The target is a response regulator receiver domain-containing protein from Variovorax, possibly a single domain of it: MSLVTILVEDNQAIRENLLAAMDELTDLDVVATAETAAQAACALDAYSQSWDLAVVDLFLKQGSGLTVLKACQERPPDRHVLVLTNYPTPDIRRRCMDLGADAVFDKSTELEAFFDRCNDYARETSRRRQTQPARAPVMTPRAF

The starting design is a 63-residue minibinder: SLPGETPAEEQERRAKALEPLLLDIMKNNGVSGEFFALMKRRSKTGVELVAALQRVLKVVLSQ

Predicted structure:
């Protein structure tokens, strides 16, 4: 069972290589990408009945990842939001957690922990849905 | 993990998947591709290279 995932990352090279690593290393189904806070809001709305995980970079060229966290703050406990961003200070980590992020990971030093957390969620979700048919993963995410 | 894959093979596959991502993070933060090429030539495995890159990023970029 794959986690329906929305990725918010505006750097094209980082986004493409993160998608490739997610495909190789995780059971995520990245169905959508967004480069701005406005695009992220559109993606979350488009998948409002189905998304399981949002992966959010805080530092976007247009808008802020904090706006995305606020938009996701009120949600069921089985929907997850992970922050993946450069150099989060302790204050940044606290602010993200106050806005309802499940965890914050540093892109430069905590990538393995990030991927492990994604797979923990995938295993958790599979246990809850063991009688449900598996969905085929999406091969190419929709860019918003 | 993949079917039939040993833990060592899994670590190497994970490392190889991470190399391009770490290179882009280095470039985005002003570390030269020449430095990456040097580190790559000095490393025997992807696991060694990734460990070295993460140590450099932790020290150089978090100050």
């Amino acid at each position: 069972m794959s986690l329906v995932t929305i990725l918010v990352e505006d750097n094209q090279a980082i986004r493409e290589n993160l998608l490739a690593a997610m495909d190789e290393l995780t059971d995520l189904d990245v169905v959508a990408t967004a480069e701005t806070a406005a695009q992220a809001a559109c993606a979350l709305d488009a998948y409002s009945q189905s998304w399981d995980l949002a992966v959010v970079d805080l530092f976007l060229k247009q808008g802020s990842g904090l706006t995305v966290l606020k938009a996701c703050q009120e949600r069921p406990p089985d929907r997850h939001v992970l922050v993946l961003t450069n150099y989060p200070t302790p204050d940044i980590r606290r602010r993200c957690m106050d806005l309802g992020a499940d965890a914050v990971f540093d892109k430069s030093t905590e990538l393995e922990a990030f991927f492990d957390r994604c797979n923990d969620y995938a295993r958790e979700t599979s246990r809850r849905r063991q009688t449900q048919p598996a969905r085929a993963p999406v091969m190419t995410p929709r860019a918003f | 993990s993949l079917p039939g894959e040993t833990p060592a093979e899994e670590q190497e596959r994970r490392a190889k998947a991470l190399e391009p991502l770490l290179l882009d993070i280095m470039k985005n933060n002003g570390v030269s591709g020449e430095f990456f090429a040097l580190m790559k030539r000095r490393s025997k495995t992807g696991v060694e290279l990734v460990a070295a890159l993460q140590r450099v990023l932790k020290v150089v970029l978090s100050q």

The site on the target combines helical residues, including nonpolar Ile14, Leu18, Leu25, Leu111 and Phe115, polar Asn17 and acidic Glu24, Glu112 and Asp116, with loop residues Asn11, Asn86, Tyr87 and Lys107 to Thr109. The binder meets it with helices 1 and 3. All structures and outcomes here are computed, not measured. Each round makes one substitution in the working design, the best binder so far.

## Round 1: Leu18→Ile

Binder Leu18, in helix 1, rests against target Leu111 and Phe115. What happens with its isomer, isoleucine?

Prediction: The variant underperforms in silico and has no reliable placement on the target. Branching nearer the backbone may fit poorly in this version of the interface.

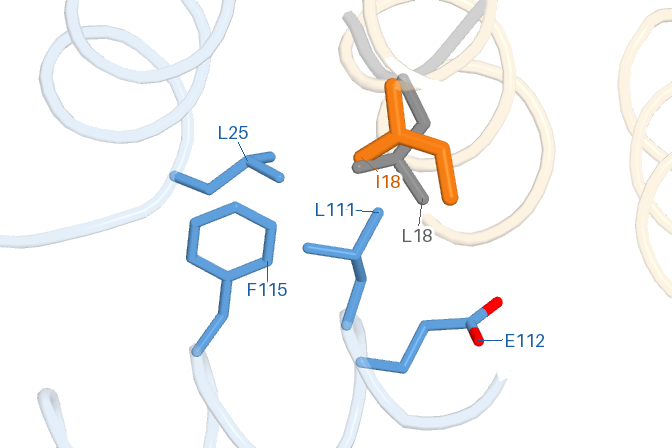
Leu18→Ile, with the old side chain gray, the new one orange, and target Leu25, Leu111, Glu112 and Phe115 blue. Each close-up shows one of several predicted models, with close polar atoms joined by dashes; a bond that most other predictions lack is treated as absent in the text.

## Round 2: Ile25→Asn

Binder Ile25, in helix 1, lies against target Lys107. How does a polar amide fare here?

Prediction: Predicted affinity falls, and the docking becomes uncertain. Asparagine is probably a poor partner for lysine's hydrocarbon stem.

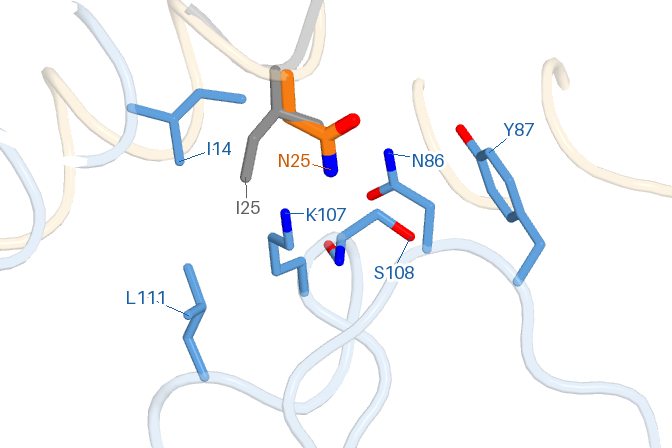
Ile25→Asn, laid onto the earlier pose, near target Ile14 and Lys107.

## Round 3: Arg14→Tyr

In helix 1, binder Arg14 touches target Leu25 and forms a salt bridge with Asp116. Can tyrosine take its place?

Prediction: The substitution is computed to be unfavorable. No dependable bound arrangement emerges, plausibly because a neutral ring cannot keep the salt bridge.

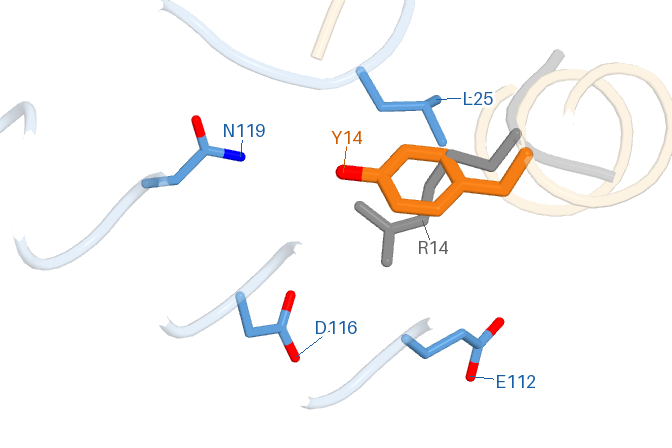
Arg14→Tyr beside target Leu25 and Asp116.

## Round 4: Arg14→Trp

What if the same arginine, contacting target Leu25 and Asp116, becomes the broader tryptophan?

Prediction: Predicted binding is reduced, with no trustworthy model of the complex. Extra nonpolar surface apparently does not replace the charge pair.

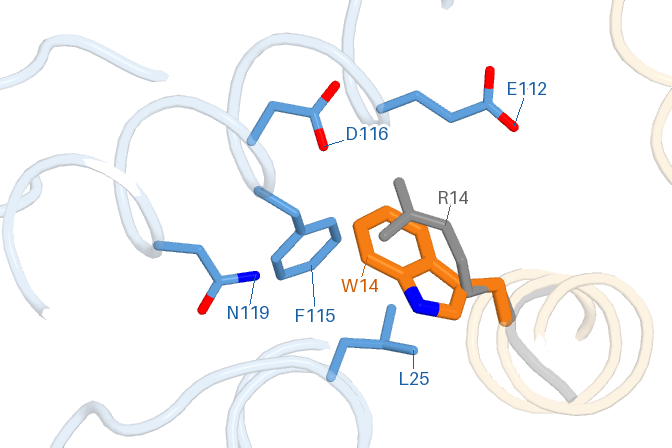
Arg14→Trp beside target Leu25, Phe115 and Asp116.

## Round 5: Arg14→Glu

And what does reversing that arginine's charge do, next to target Leu25 and Asp116?

Prediction: Glutamate underperforms in silico, leaving the binder's position unresolved. Asp116 may repel it, though all three replacements share the loss of positive charge.

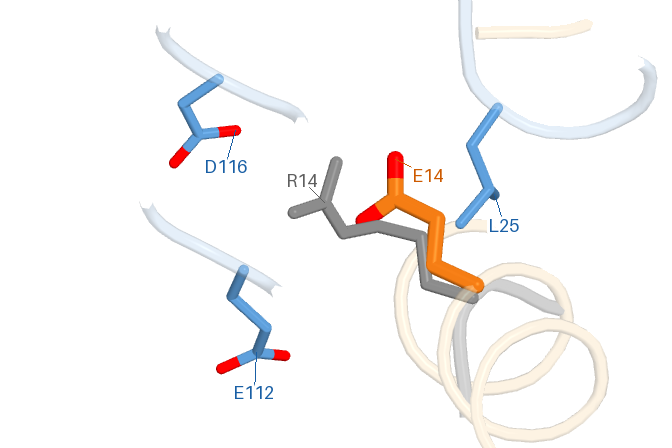
Arg14→Glu, laid onto the earlier pose, near target Leu25, Glu112 and Asp116.

## Round 6: Asn29→Trp

Binder Asn29, in helix 1, touches target Tyr87. How does an aromatic neighbor suit that loop residue?

Prediction: Computed affinity falls, and the binder cannot be placed with confidence. Bulk or lost polarity could be responsible.

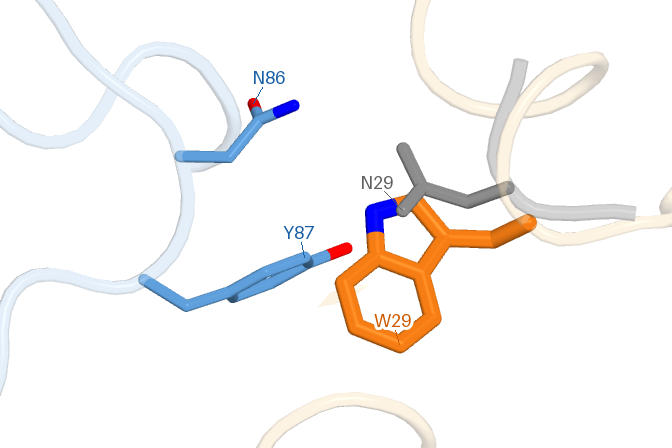
Asn29→Trp, laid onto the earlier pose, near target Asn86 and Tyr87.

## Round 7: Leu57→Phe

In helix 3, binder Leu57 sits against target Ser108. Does a phenyl ring change anything?

Prediction: Predicted binding is essentially unchanged, so leucine stays. Phe57 still meets Ser108, and binder Gln54 gains contact with target Thr109, without evident benefit.

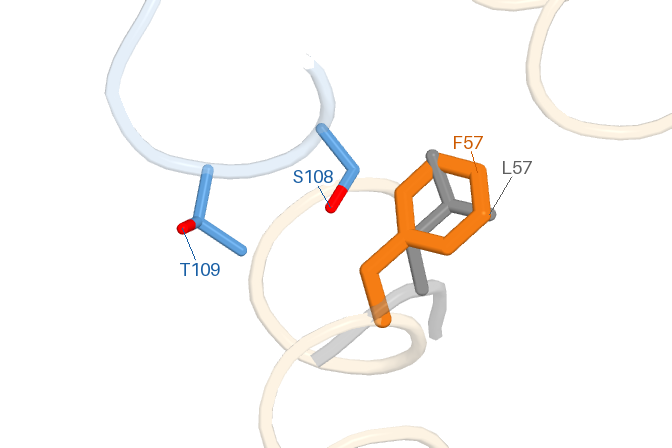
Leu57→Phe beside target Ser108 and Thr109.

## Round 8: Asn29→Leu

Leucine is close to asparagine in size, but nonpolar. Can it stand in for binder Asn29 against target Tyr87?

Prediction: This is computed to be unfavorable, with no settled binding mode. Since leucine and tryptophan both lose ground, polarity seems a likelier explanation than size alone.

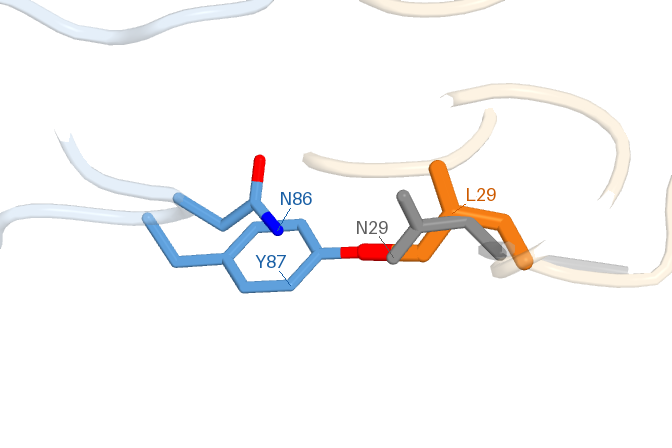
Asn29→Leu beside target Asn86 and Tyr87.

## Round 9: Leu61→Trp

Binder Leu61 reaches target Tyr87 from helix 3. What does tryptophan do from this side?

Prediction: Modelled affinity holds about level, and leucine is kept. Trp61 touches the same tyrosine, suggesting room for a ring but little reward.

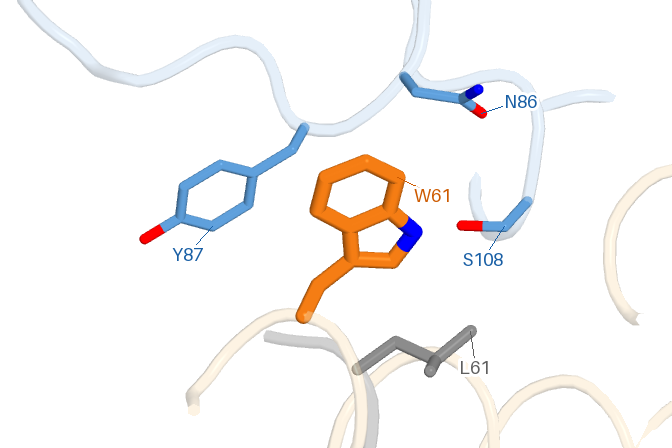
Leu61→Trp beside target Asn86, Tyr87 and Ser108.

## Round 10: Gln54→Tyr

Binder Gln54, in helix 3, only grazes target Ser108 and Thr109. What follows from a larger, aromatic side chain?

Prediction: Predicted binding is reduced, and the complex is poorly defined. The faint original contacts do not explain why.

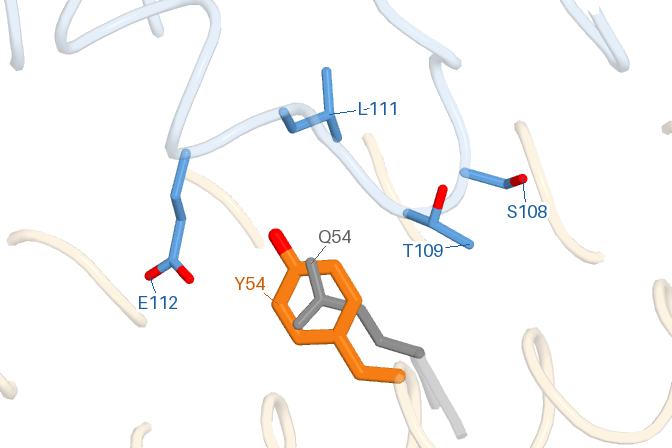
Gln54→Tyr beside target Ser108, Thr109 and Glu112.

## Round 11: Ala17→Leu

Binder Ala17, in helix 1, nestles against target Glu24 and Leu25. How does a longer nonpolar side chain fare?

Prediction: Leucine underperforms in silico and yields no convincing docking. The helices may approach too closely here to admit it.

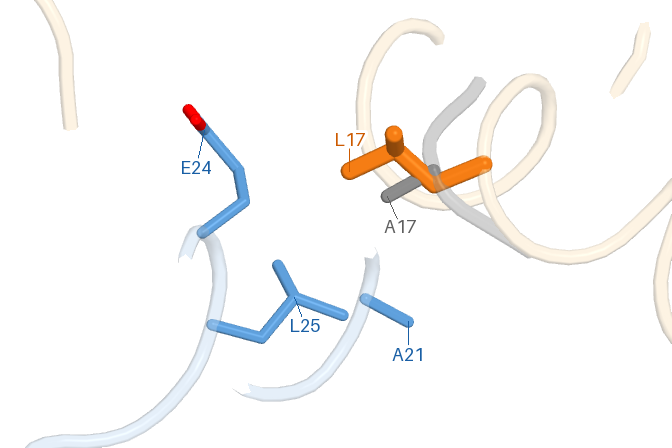
Ala17→Leu beside target Ala21, Glu24 and Leu25.

## Round 12: Asn28→Trp

Binder Asn28, in helix 1, hydrogen-bonds to target Asn11 and touches Ile14. What comes of trading its amide for an indole?

Prediction: Predicted affinity barely moves, and asparagine remains. Trp28 leans on target Asn86 instead, which may offset the contacts given up.

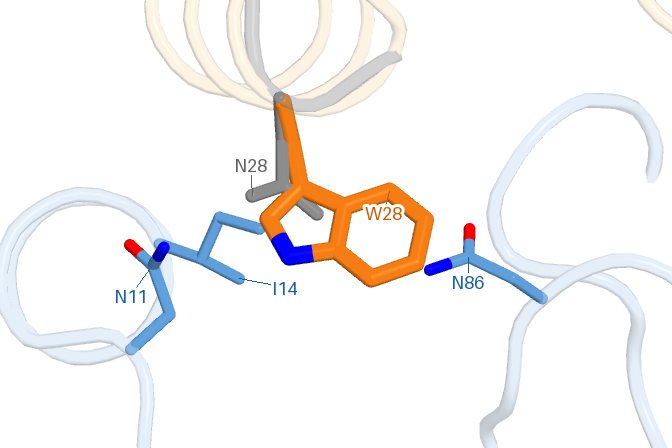
Asn28→Trp beside target Asn11, Ile14 and Asn86.

## Round 13: Lys58→His

Binder Lys58, in helix 3, contacts target Thr109. Does the shorter histidine make a difference?

Prediction: The two perform about equally in silico, so lysine stays. His58 only brushes Thr109, implying that this contact contributes little.

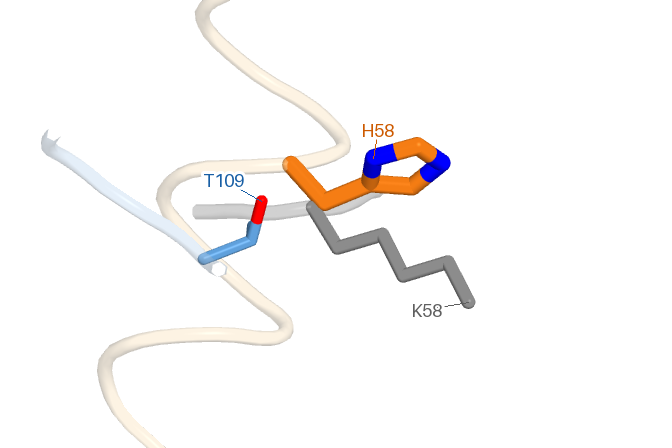
Lys58→His beside target Thr109.

## Round 14: Ile25→Val

What happens when binder Ile25, against target Lys107, stays nonpolar but loses one carbon?

Prediction: Predicted affinity falls, with no reliable bound structure. Taken with asparagine, this suggests the position needs isoleucine's reach as well as its hydrophobicity.

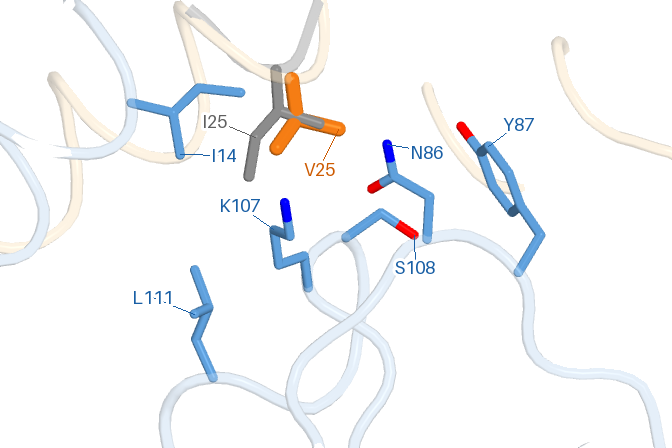
Ile25→Val, laid onto the earlier pose, near target Ile14 and Lys107.

## Round 15: Asp24→Ser

Binder Asp24, in helix 1, touches target Ala13 and hydrogen-bonds to Asn17. How does a small, neutral hydroxyl compare?

Prediction: Predicted binding is greatly improved, and this becomes the working design. Ser24 keeps both contacts and adds target Ile14. Hydrogen bonds also appear between the binder's Pro20 backbone and target Asn17, and between binder Gln54 and target Glu112. Serine probably lets the helix settle closer while avoiding the cost of burying a charge beside nonpolar residues.

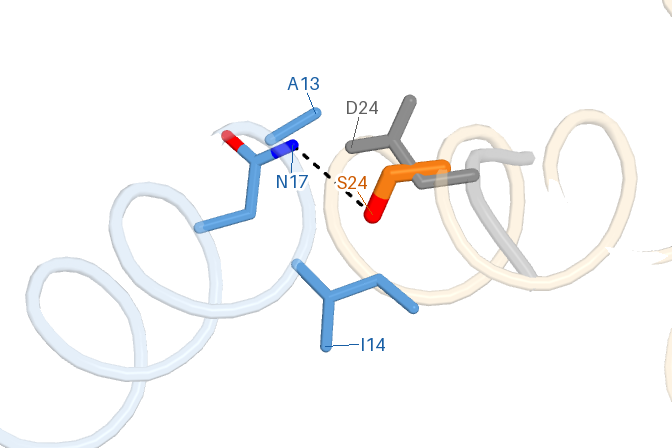
Asp24→Ser beside target Ala13, Ile14 and Asn17.

## Round 16: Leu21→Ile

Binder Leu21, in helix 1, sits among target Ile14, Asn17, Leu18 and Leu111. What does moving its branch point do?

Prediction: The variant outperforms the working design in silico and replaces it. Ile21 exchanges target Ile14 for Phe115 and keeps its other partners. Binder Ala17 shifts from target Glu24 to Ala21, binder Leu22 and Leu61 gain target Ser108 and Asn86 respectively, and binder Asn28 loses target Ile14. The new shape likely seats the helix better on the nonpolar patch.

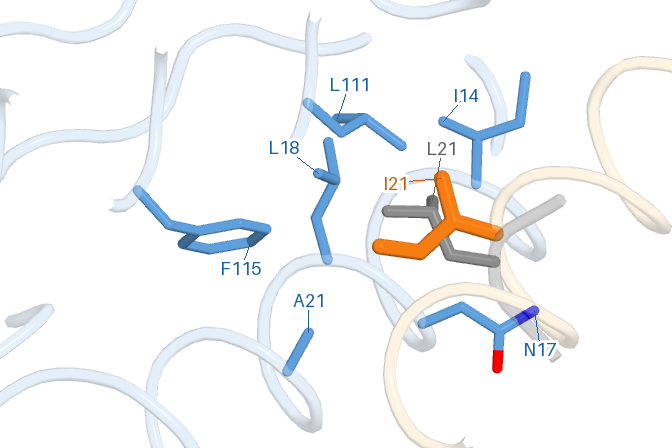
Leu21→Ile among target Ile14, Asn17, Leu18, Leu111 and Phe115.

## Round 17: Arg13→Pro

Binder Arg13, in helix 1, lies along target Glu24 and forms a salt bridge with it. What is the effect of proline?

Prediction: It is computed to be unfavorable, so arginine stays. Pro13 makes no lasting target contact, although binder Arg14 now touches target Glu112. The lost salt bridge and proline's tendency to disrupt helices could both contribute.

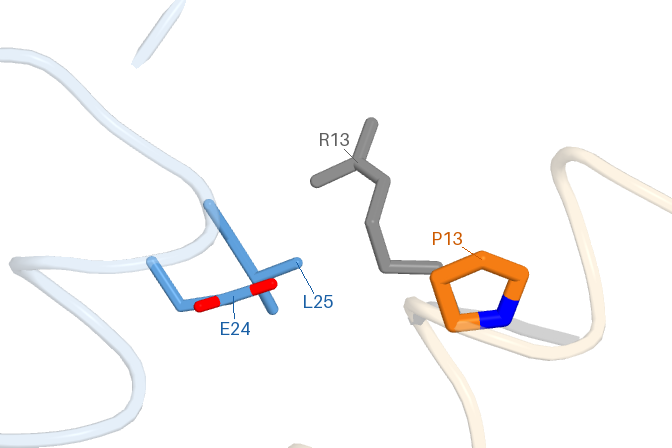
Arg13→Pro beside target Glu24 and Leu25.

## Round 18: Leu18→Ile

With Ser24 and Ile21 in the binder, its Leu18 contacts target Leu111, Glu112 and Phe115. How does isoleucine fare in this setting?

Prediction: Predicted binding is about unchanged, and leucine is retained. Ile18 keeps all three partners, and binder Leu61 regains target Tyr87. Binder Ile21, Leu22 and Gln54 lose their respective links to target Phe115, Leu111 and Glu112, the last a hydrogen bond. The revised interface seemingly absorbs a change that the starting one could not.

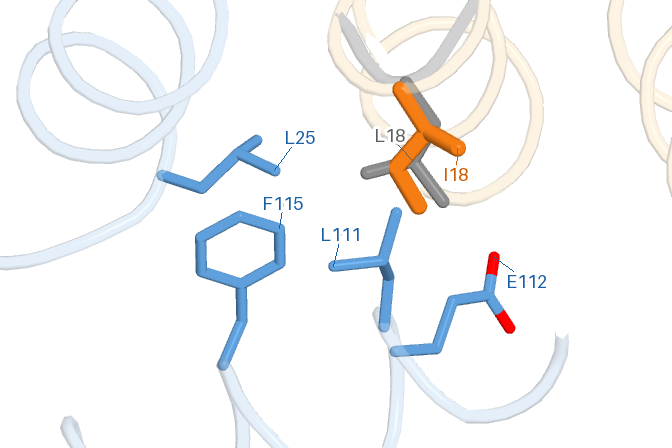
Leu18→Ile beside target Leu111, Glu112 and Phe115.

## What the target wants

The best design carries Asp24→Ser and Leu21→Ile, has a confidently modelled interface and far outperforms the start in silico: SLPGETPAEEQERRAKALEPILLSIMKNNGVSGEFFALMKRRSKTGVELVAALQRVLKVVLSQ

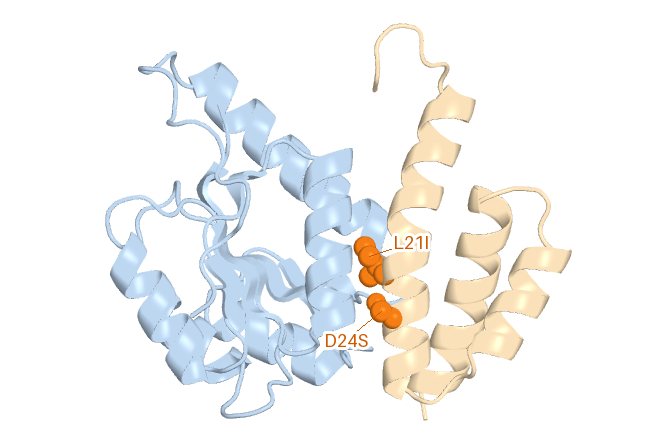
The final complex, with the target pale blue, the binder pale orange and the side chains that differ from the start as orange spheres.

The predictions favor a closely fitted nonpolar face on binder helix 1. Its Leu18, Ile21 and Leu22 surround target Leu111, the first two also reaching Phe115, while binder Ile25 meets target Ile14 and Lys107. Shape matters: the binder does better with alanine than leucine at 17, and with isoleucine than valine or asparagine at 25.

Around that face, the largest predicted gain comes from small, neutral Ser24, hydrogen-bonded to target Asn17. The predictions also favor binder Arg13 and Arg14 opposite target Glu24 and Asp116, and disfavor proline at 13, aromatic or acidic residues at 14, hydrophobic replacements for Asn29, and tyrosine for Gln54. The rings tried at binder positions 28, 57, 58 and 61 are tolerated but bring no computed advantage.